# Designing a minibinder for Sulfuricurvum cytochrome C

The target is cytochrome C from Sulfuricurvum, possibly a single domain of it: MKKALASLALGVFLAGSLNAAEKADPRLELMKEMRTMMDAMEQIQRGGLYSSGDEMKQGVKKLQGTLKSLESEDVKAILPKDQVYAYKFAQKTAHMLRLYSDDLIASVEAGRMDNALDDYTQLLKQCMSCHIRIRNW

The starting binder is: MSKEELMEELWDLQKRETKYFFDLLDELSEKGDSSPEAEEFIMDSWARFTRYMFDLFREIQKS

Modelled complex:
Amino acid sequence: MKKALASLALGVFLAGSLNAAEKADPRLELMKEMRTMMDAMEQIQRGGLYSSGDEMKQGVKKLQGTLKSLESEDVKAILPKDQVYAYKFAQKTAHMLRLYSDDLIASVEAGRMDNALDDYTQLLKQCMSCHIRIRNW
Amino acid sequence: MSKEELMEELWDLQKRETKYFFDLLDELSEKGDSSPEAEEFIMDSWARFTRYMFDLFREIQKS
Repeated sequence: MKKALASLALGVFLAGSLNAAEKADPRLELMKEMRTMMDAMEQIQRGGLYSSGDEMKQGVKKLQGTLKSLESEDVKAILPKDQVYAYKFAQKTAHMLRLYSDDLIASVEAGRMDNALDDYTQLLKQCMSCHIRIRNW
Repeated sequence: MSKEELMEELWDLQKRETKYFFDLLDELSEKGDSSPEAEEFIMDSWARFTRYMFDLFREIQKS
């Protein structure tokens, strides 16, 4: 029963993904990426609080998997019309997220958890700054 | 209350406070009250709260 439900959901999801890729609403794809980014940020934060470097790194890996759409010029298609120039800011933000998250992994591996907290703080500030600057996004 | 239960309650608090700070920044921006100084103050307040929570988790884990 549970495996059959999971298989059915997977099949529906895959078929929808193929059709969505051809007719995808770019804003819908951005919302999916933003949800995944928020889940990743939450995972990193919990890992830090529980002193779990592995959980922090898993969260960073998830975060980094979402950055491609923000790093490309294709982000223009997903911004509000009155904020189209903000795509350069979104690209810069994605690069900063990658930089701080790479440093976060290095800090965890070096056992420097205070530095990892500072990196997480910078990650969240980048998220909040982008949301404020690109209103209603 | 066990250590594990206490830490989970504090984790729930940390999640609520993080959402609160995020929502506050969004609300100020929507009303046009946002400024670089207000944004930095709110983000720094969150960072200080989060540092306190880190220290508290460490103390709980030691006991």

All structures here are modeled, and every effect on binding is a computed estimate that no experiment has tested.

## The binder's first helix and the end of its second

Round 1. What is your verdict on M7L: tighter, looser, or the same binding?

Prediction: Tighter. In the binder's first helix, Leu7 rests against target Tyr50 just as Met7 did, so the contacts alone do not explain the gain. Leucine is less flexible and may give up less freedom in settling against the ring. This design becomes the parent, the one on which later substitutions are made.

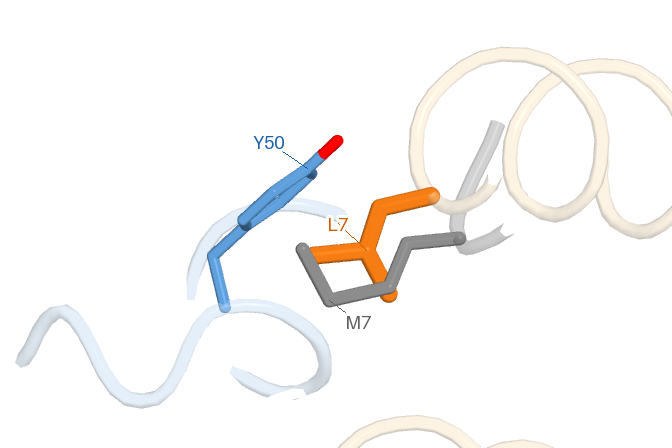
M7L beside target Tyr50, with the old side chain gray, the new one orange and target residues blue. Dashes in these pictures mark polar contacts in a single prediction; some don't hold up in repeat predictions, and the text doesn't count them.

Round 2. Could you tell me whether R58M improves affinity for the target?

Prediction: No, affinity drops sharply. Arg58, near the end of the binder's second helix, forms a salt bridge with target Asp114. Methionine is long but uncharged, and the variant cannot be placed reliably on the target. The charge pair probably anchors this end of the helix, and the parent keeps it.

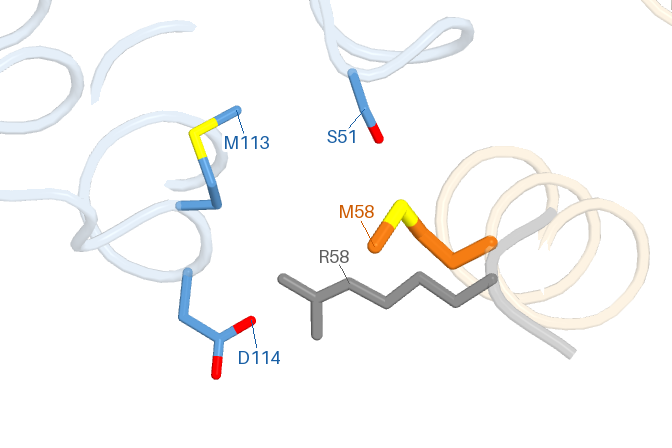
R58M with target Ser51, Met113 and Asp114.

Round 3. Is the binder with W11Q weaker or stronger?

Prediction: Much weaker. Trp11, in the binder's first helix, spreads across target Glu42, Gln45, Arg46 and Leu49. With glutamine there, no trustworthy binding pose emerges. A broad ring can cover both a leucine and the carbon stems of polar side chains, which a slim amide probably cannot. Trp11 stays.

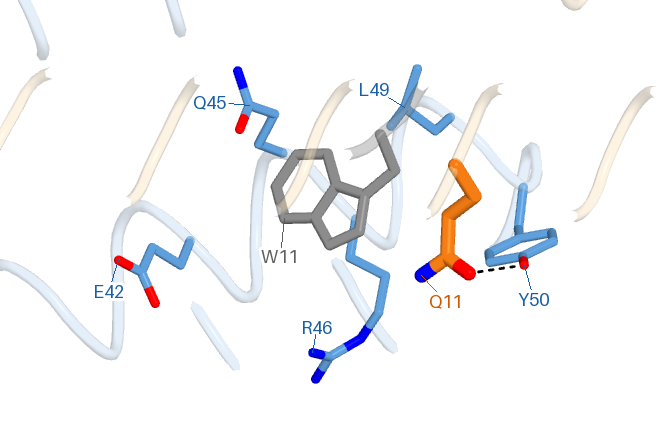
W11Q with target Glu42, Gln45, Arg46, Leu49 and Tyr50.

Round 4. How would you call S29N: tighter, looser, or the same?

Prediction: About the same. Ser29, late in the binder's first helix, only grazes target Ile132. Asn29 reaches target Asn136, lying against it and forming a hydrogen bond. A bond at the rim may merely replace one with water, and the substitution is not carried forward.

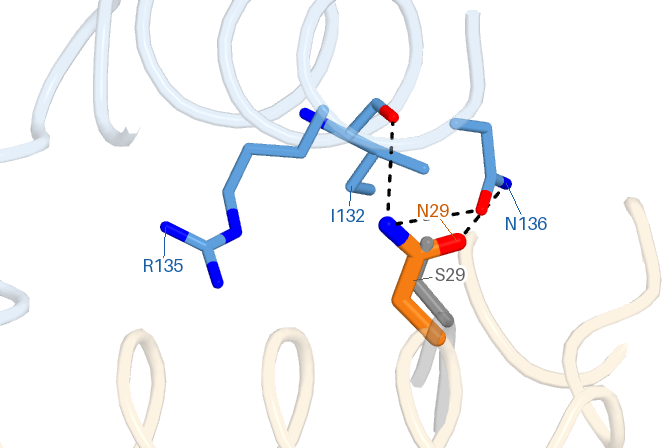
S29N with target Ile132, Arg135 and Asn136.

## The charged and aromatic contacts

Round 5. Would you say that R58H improves affinity?

Prediction: No, affinity falls steeply. The salt bridge to target Asp114 gives way to hydrogen bonds from His58 to target Ser51 and the backbone of Gly48. Elsewhere, binder Thr18, Phe54 and Gln61 gain contacts, while binder Trp46 leaves target Thr121. Histidine is shorter and mostly neutral, so this result, like R58M, suggests that the site needs a far-reaching positive charge. The parent is unchanged.

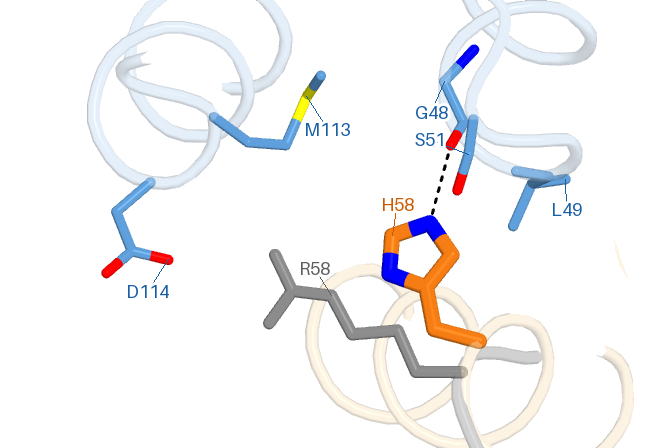
R58H with target Gly48, Leu49, Ser51, Met113 and Asp114.

Round 6. Weaker or stronger: the binder with E8K/F54V/F57Y?

Prediction: Far weaker. In the parent, Glu8 pairs with target Arg46 and hydrogen-bonds to Tyr50. On the binder's second helix, Phe54 covers target Gly48, Leu49 and Leu117, while Phe57 meets target Leu49 and Tyr50. The variant reverses a charge, shrinks one ring to valine and adds a hydroxyl to the other, leaving its placement uncertain. No single substitution can be blamed, and all are dropped.

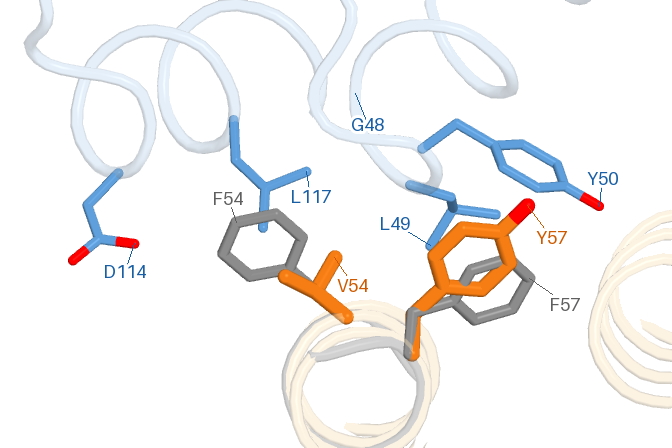
F57Y and F54V, laid onto the parent's pose, with target Gly48, Leu49, Tyr50, Asp114 and Leu117.

Round 7. Does E8Q make binding tighter, make it looser, or leave it the same?

Prediction: Much looser. Glutamine keeps the shape of binder Glu8 and could in principle still hydrogen-bond to target Tyr50, but it cannot form the salt bridge with target Arg46. The model finds no dependable arrangement for the complex. So small a change points to the negative charge itself as important, and Glu8 remains.

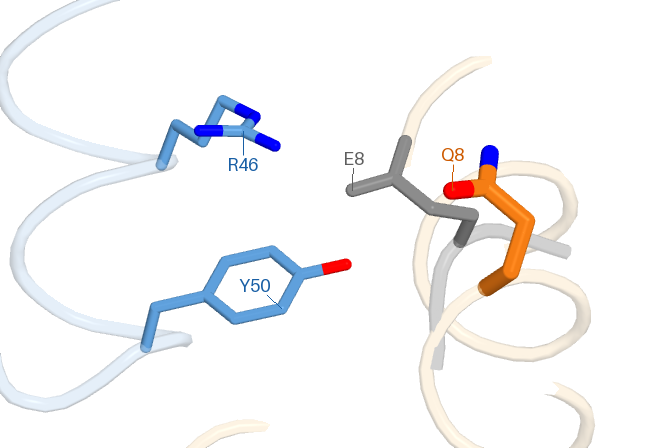
E8Q with target Arg46 and Tyr50.

Round 8. Can you tell whether D23Q/E27D/E30Q improves affinity?

Prediction: No, affinity is about steady. Binder positions 23 and 27, in the first helix, make no lasting target contact before or after. Position 30 trades a faint touch on target Met1 for one on Arg135. These acids probably face mostly solvent, where charge matters less. The parent stays as it is.

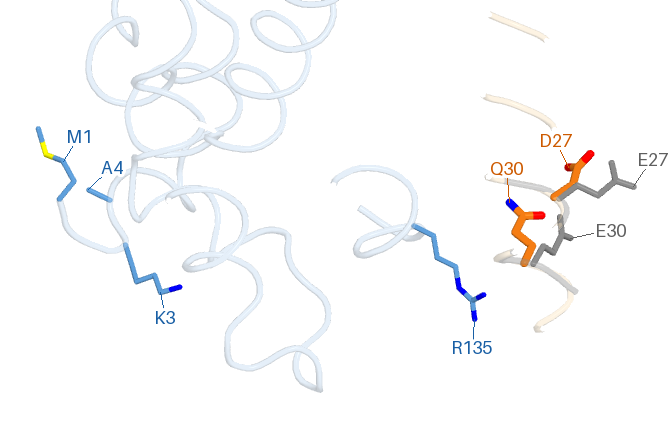
E30Q and E27D with target Met1, Lys3, Ala4 and Arg135.

Round 9. Does R51F make the binder weaker or stronger?

Prediction: Weaker. Arg51, in the binder's second helix, forms salt bridges with target Asp114 and Asp118 and leans on Leu117. Phe51 lies against target Leu117 and Asp118 but offers no countercharge. Arginine seems to suit this mixed patch because it has both a greasy stem and a charged tip, and it is retained.

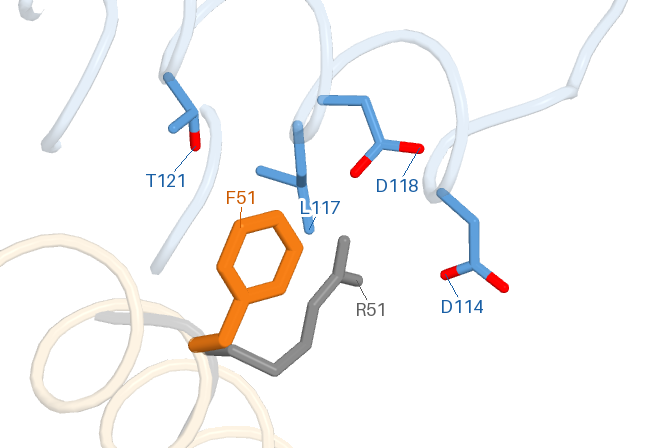
R51F with target Asp114, Leu117, Asp118 and Thr121.

## The core and its flanks

Round 10. Your verdict on Q14Y/F22V/M53V: tighter, looser, or the same?

Prediction: Far looser. Binder Gln14 hydrogen-bonds to target Gln45 and packs against it and Leu49, which binder Met53 also touches. Binder Phe22 sits among target Met38, Leu124, Cys127, Met128 and His131. The variant has no well-defined pose. Tyrosine may crowd its site, and the valines may leave gaps and strain the helices, but these effects cannot be separated. None of the substitutions is kept.

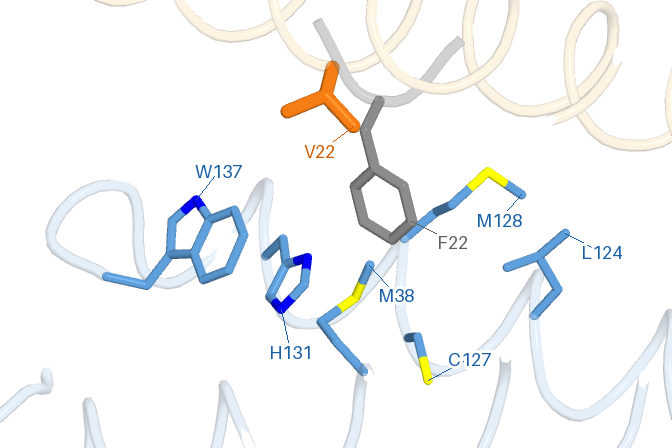
F22V with target Met38, Leu124, Cys127, Met128, His131 and Trp137.

Round 11. Could you say whether W46A improves affinity?

Prediction: Yes, affinity improves. Trp46, in the binder's second helix, lies against target Tyr120, Thr121, Leu124 and Met128, of which Ala46 keeps only Met128. Yet binder Thr18 gains a hydrogen bond to target Gln45, and binder Asp26 and Met43 now pack against target Arg135 and Ser129, respectively. The bulky ring may have been propping the surfaces apart, with alanine letting them settle together. This design is the new parent.

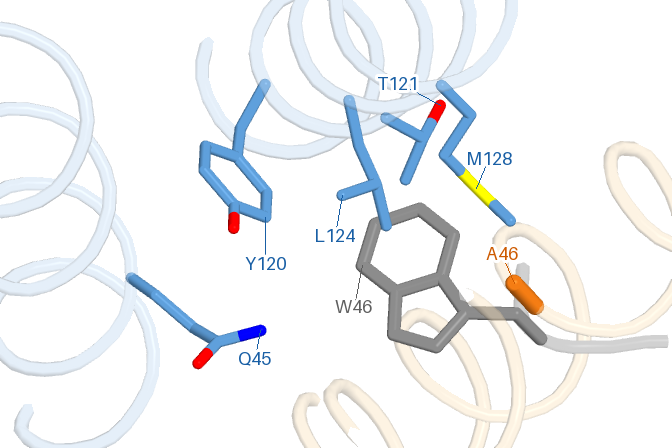
W46A with target Gln45, Tyr120, Thr121, Leu124 and Met128.

Round 12. Weaker or stronger with W11H?

Prediction: Much weaker. His11 keeps target Arg46 and Leu49 but loses Glu42 and Gln45. Binder Phe57 slips off target Tyr50, and binder Asp55 comes near the like-charged target Asp114. New packing by binder Phe54 and Arg58 does not compensate. Together with W11Q, this suggests that the site needs tryptophan's full breadth, so the parent keeps it.

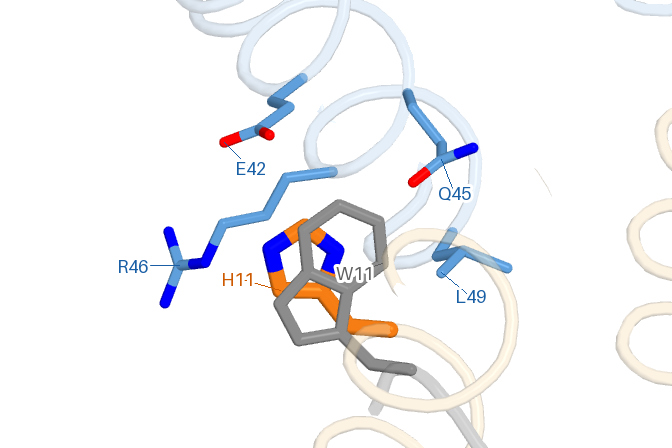
W11H with target Glu42, Gln45, Arg46 and Leu49.

Round 13. What do you make of A47S: tighter, looser, or the same?

Prediction: Looser. Ala47, in the binder's second helix, nestles against target Lys125, whereas Ser47 only brushes it and Thr121. Binder Met43 also loses target Lys125, and binder Asp26 loses its salt bridge and packing with target Arg135, though binder Ser29 gains a backbone hydrogen bond there. A methyl group probably suits the lysine's carbon stem better than a hydroxyl does. Ala47 stays.

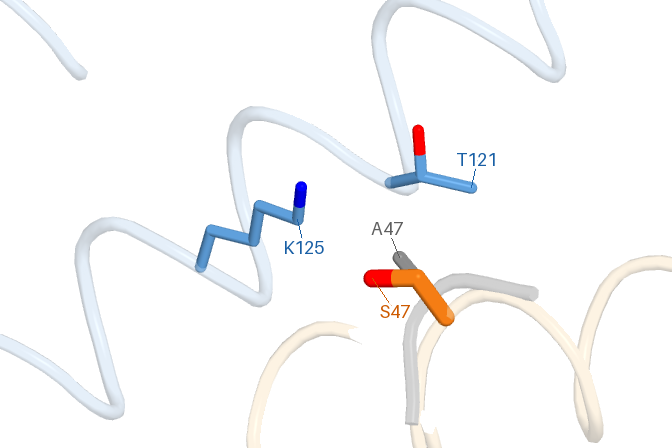
A47S with target Thr121 and Lys125.

Round 14. Do you expect L7M/E8N/A46L to improve affinity?

Prediction: No, affinity drops a long way. Met7 still meets target Tyr50, and Asn8 keeps the hydrogen bond to it but loses the salt bridge with target Arg46. Leu46 touches target Leu124 as well as Met128. Other hydrogen bonds shift, and binder Met43 leaves target Lys125. Given E8Q, the lost charge is a likely cause, but undoing M7L and restoring bulk at binder position 46 could also contribute. The parent is unchanged.

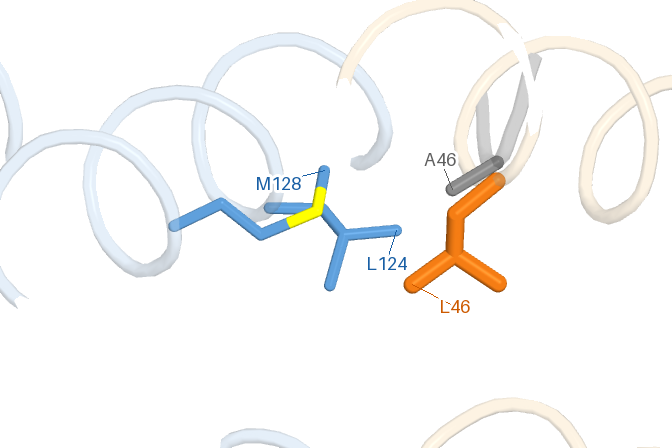
A46L with target Leu124 and Met128.

Round 15. Is the binder weaker or stronger with T18I/F22Y/M43I?

Prediction: Stronger. Ile18 gives up threonine's hydrogen bond to target Gln45 and only skims it and Leu124, while binder Gln14 now makes that bond. Tyr22 keeps target Met128 and His131, exchanging Leu124 and Cys127 for Met38. Ile43 meets target Lys125, Met128 and Ser129, as methionine did, and binder Asp26 parts from target Arg135. The nonpolar surfaces may fit more snugly, but the contacts give no clear explanation and no substitution can be credited alone. All three enter the parent.

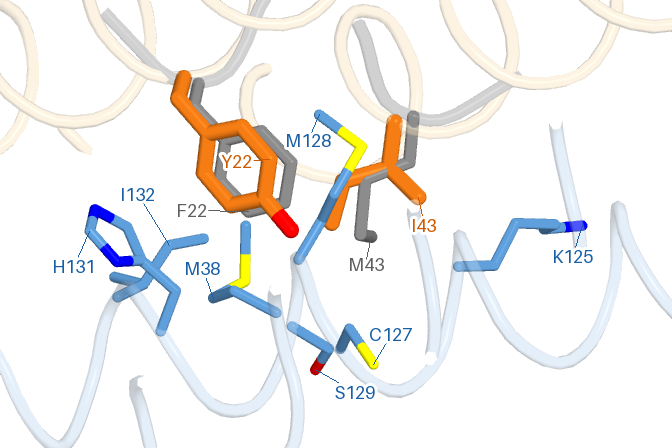
F22Y and M43I with target Met38, Lys125, Cys127, Met128, Ser129, His131 and Ile132.

## Around target Arg46 and Tyr50

Round 16. Give a verdict on E8I: tighter, looser, or the same?

Prediction: Much looser. Ile8 loses both the salt bridge to target Arg46 and the hydrogen bond to Tyr50, whose ring it hardly reaches. Binder Phe57 loses that tyrosine too. Gains elsewhere, including a salt bridge from binder Asp26 to target Arg135, do not make up for this. Again the site appears to need a negative charge, and Glu8 is kept.

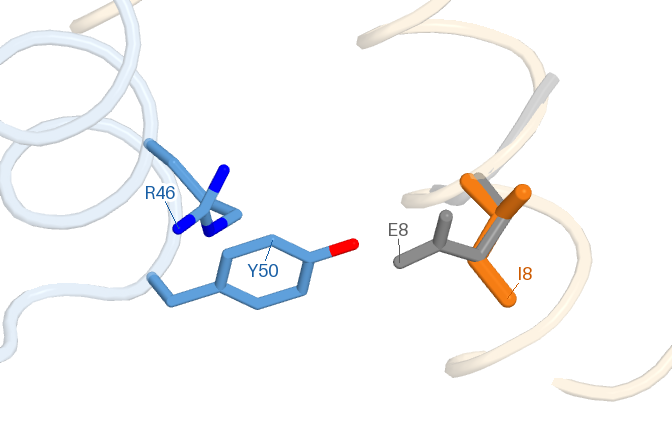
E8I with target Arg46 and Tyr50.

Round 17. Would W11H/R58M/Q61N improve affinity?

Prediction: No, affinity falls sharply. His11 again loses target Glu42 and Gln45, and Met58 swaps the salt bridge with target Asp114 for a glancing touch on Leu117. Asn61, near the binder's end, hydrogen-bonds to the backbone of target Leu49, which glutamine only grazed. W11H and R58M were each predicted to be very costly alone, so they probably drive the loss, leaving the effect of Q61N unknown. The parent stands.

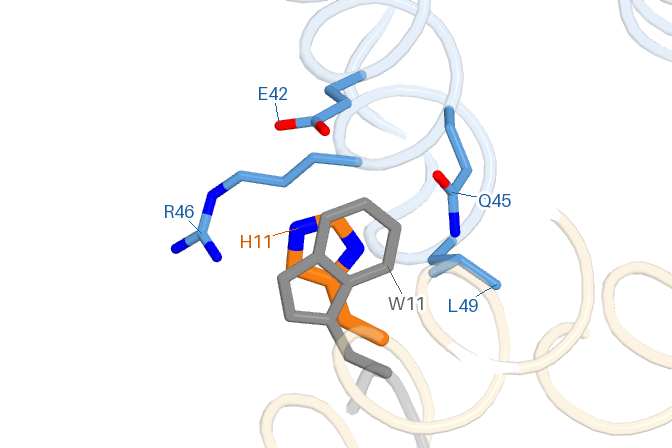
W11H with target Glu42, Gln45, Arg46 and Leu49.

## The overall best design

The best design comes from round 15 and carries M7L/T18I/F22Y/M43I/W46A. It is confidently placed on the target and predicted to bind far better than the starting binder.

Its sequence is: MSKEELLEELWDLQKREIKYFYDLLDELSEKGDSSPEAEEFIIDSAARFTRYMFDLFREIQKS

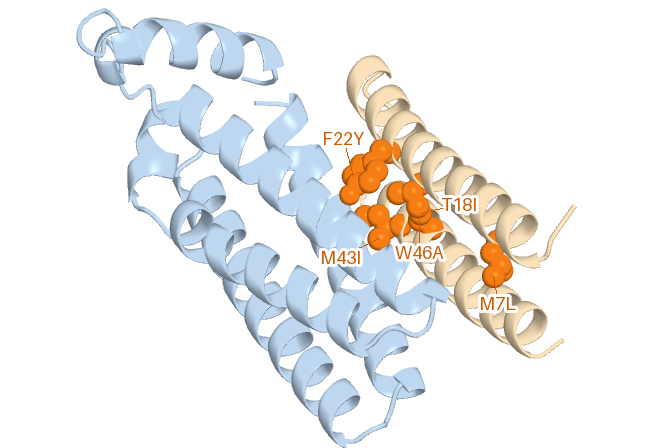
The whole final complex, with the target pale blue, the binder pale orange and the side chains that differ from the start as orange spheres.

## What this target wants

The predictions favor specific charge pairs: binder Glu8 against target Arg46, binder Arg58 against target Asp114, and binder Arg51 against target Asp114 and Asp118. Binder Asp44 also pairs with target Lys125, though it was never varied.

Around target Leu49 and Tyr50, they favor broad nonpolar cover, with tryptophan at binder position 11 and leucine at 7. Binder Gln14, Phe54 and Phe57 complete this patch, but were changed only in groups.

Along the target helix bearing Lys125 and Met128, they favor small side chains at binder positions 46 and 47, where alanine beats tryptophan and serine, respectively. Binder Ile18, Tyr22 and Ile43 are favored as a set.

The models argue against neutralizing binder positions 8, 51 or 58, shrinking position 11, or putting a hydroxyl at 47. The polar changes tried at binder positions 23, 27, 29 and 30 matter little, and an added hydrogen bond is not in itself a sign of better predicted binding.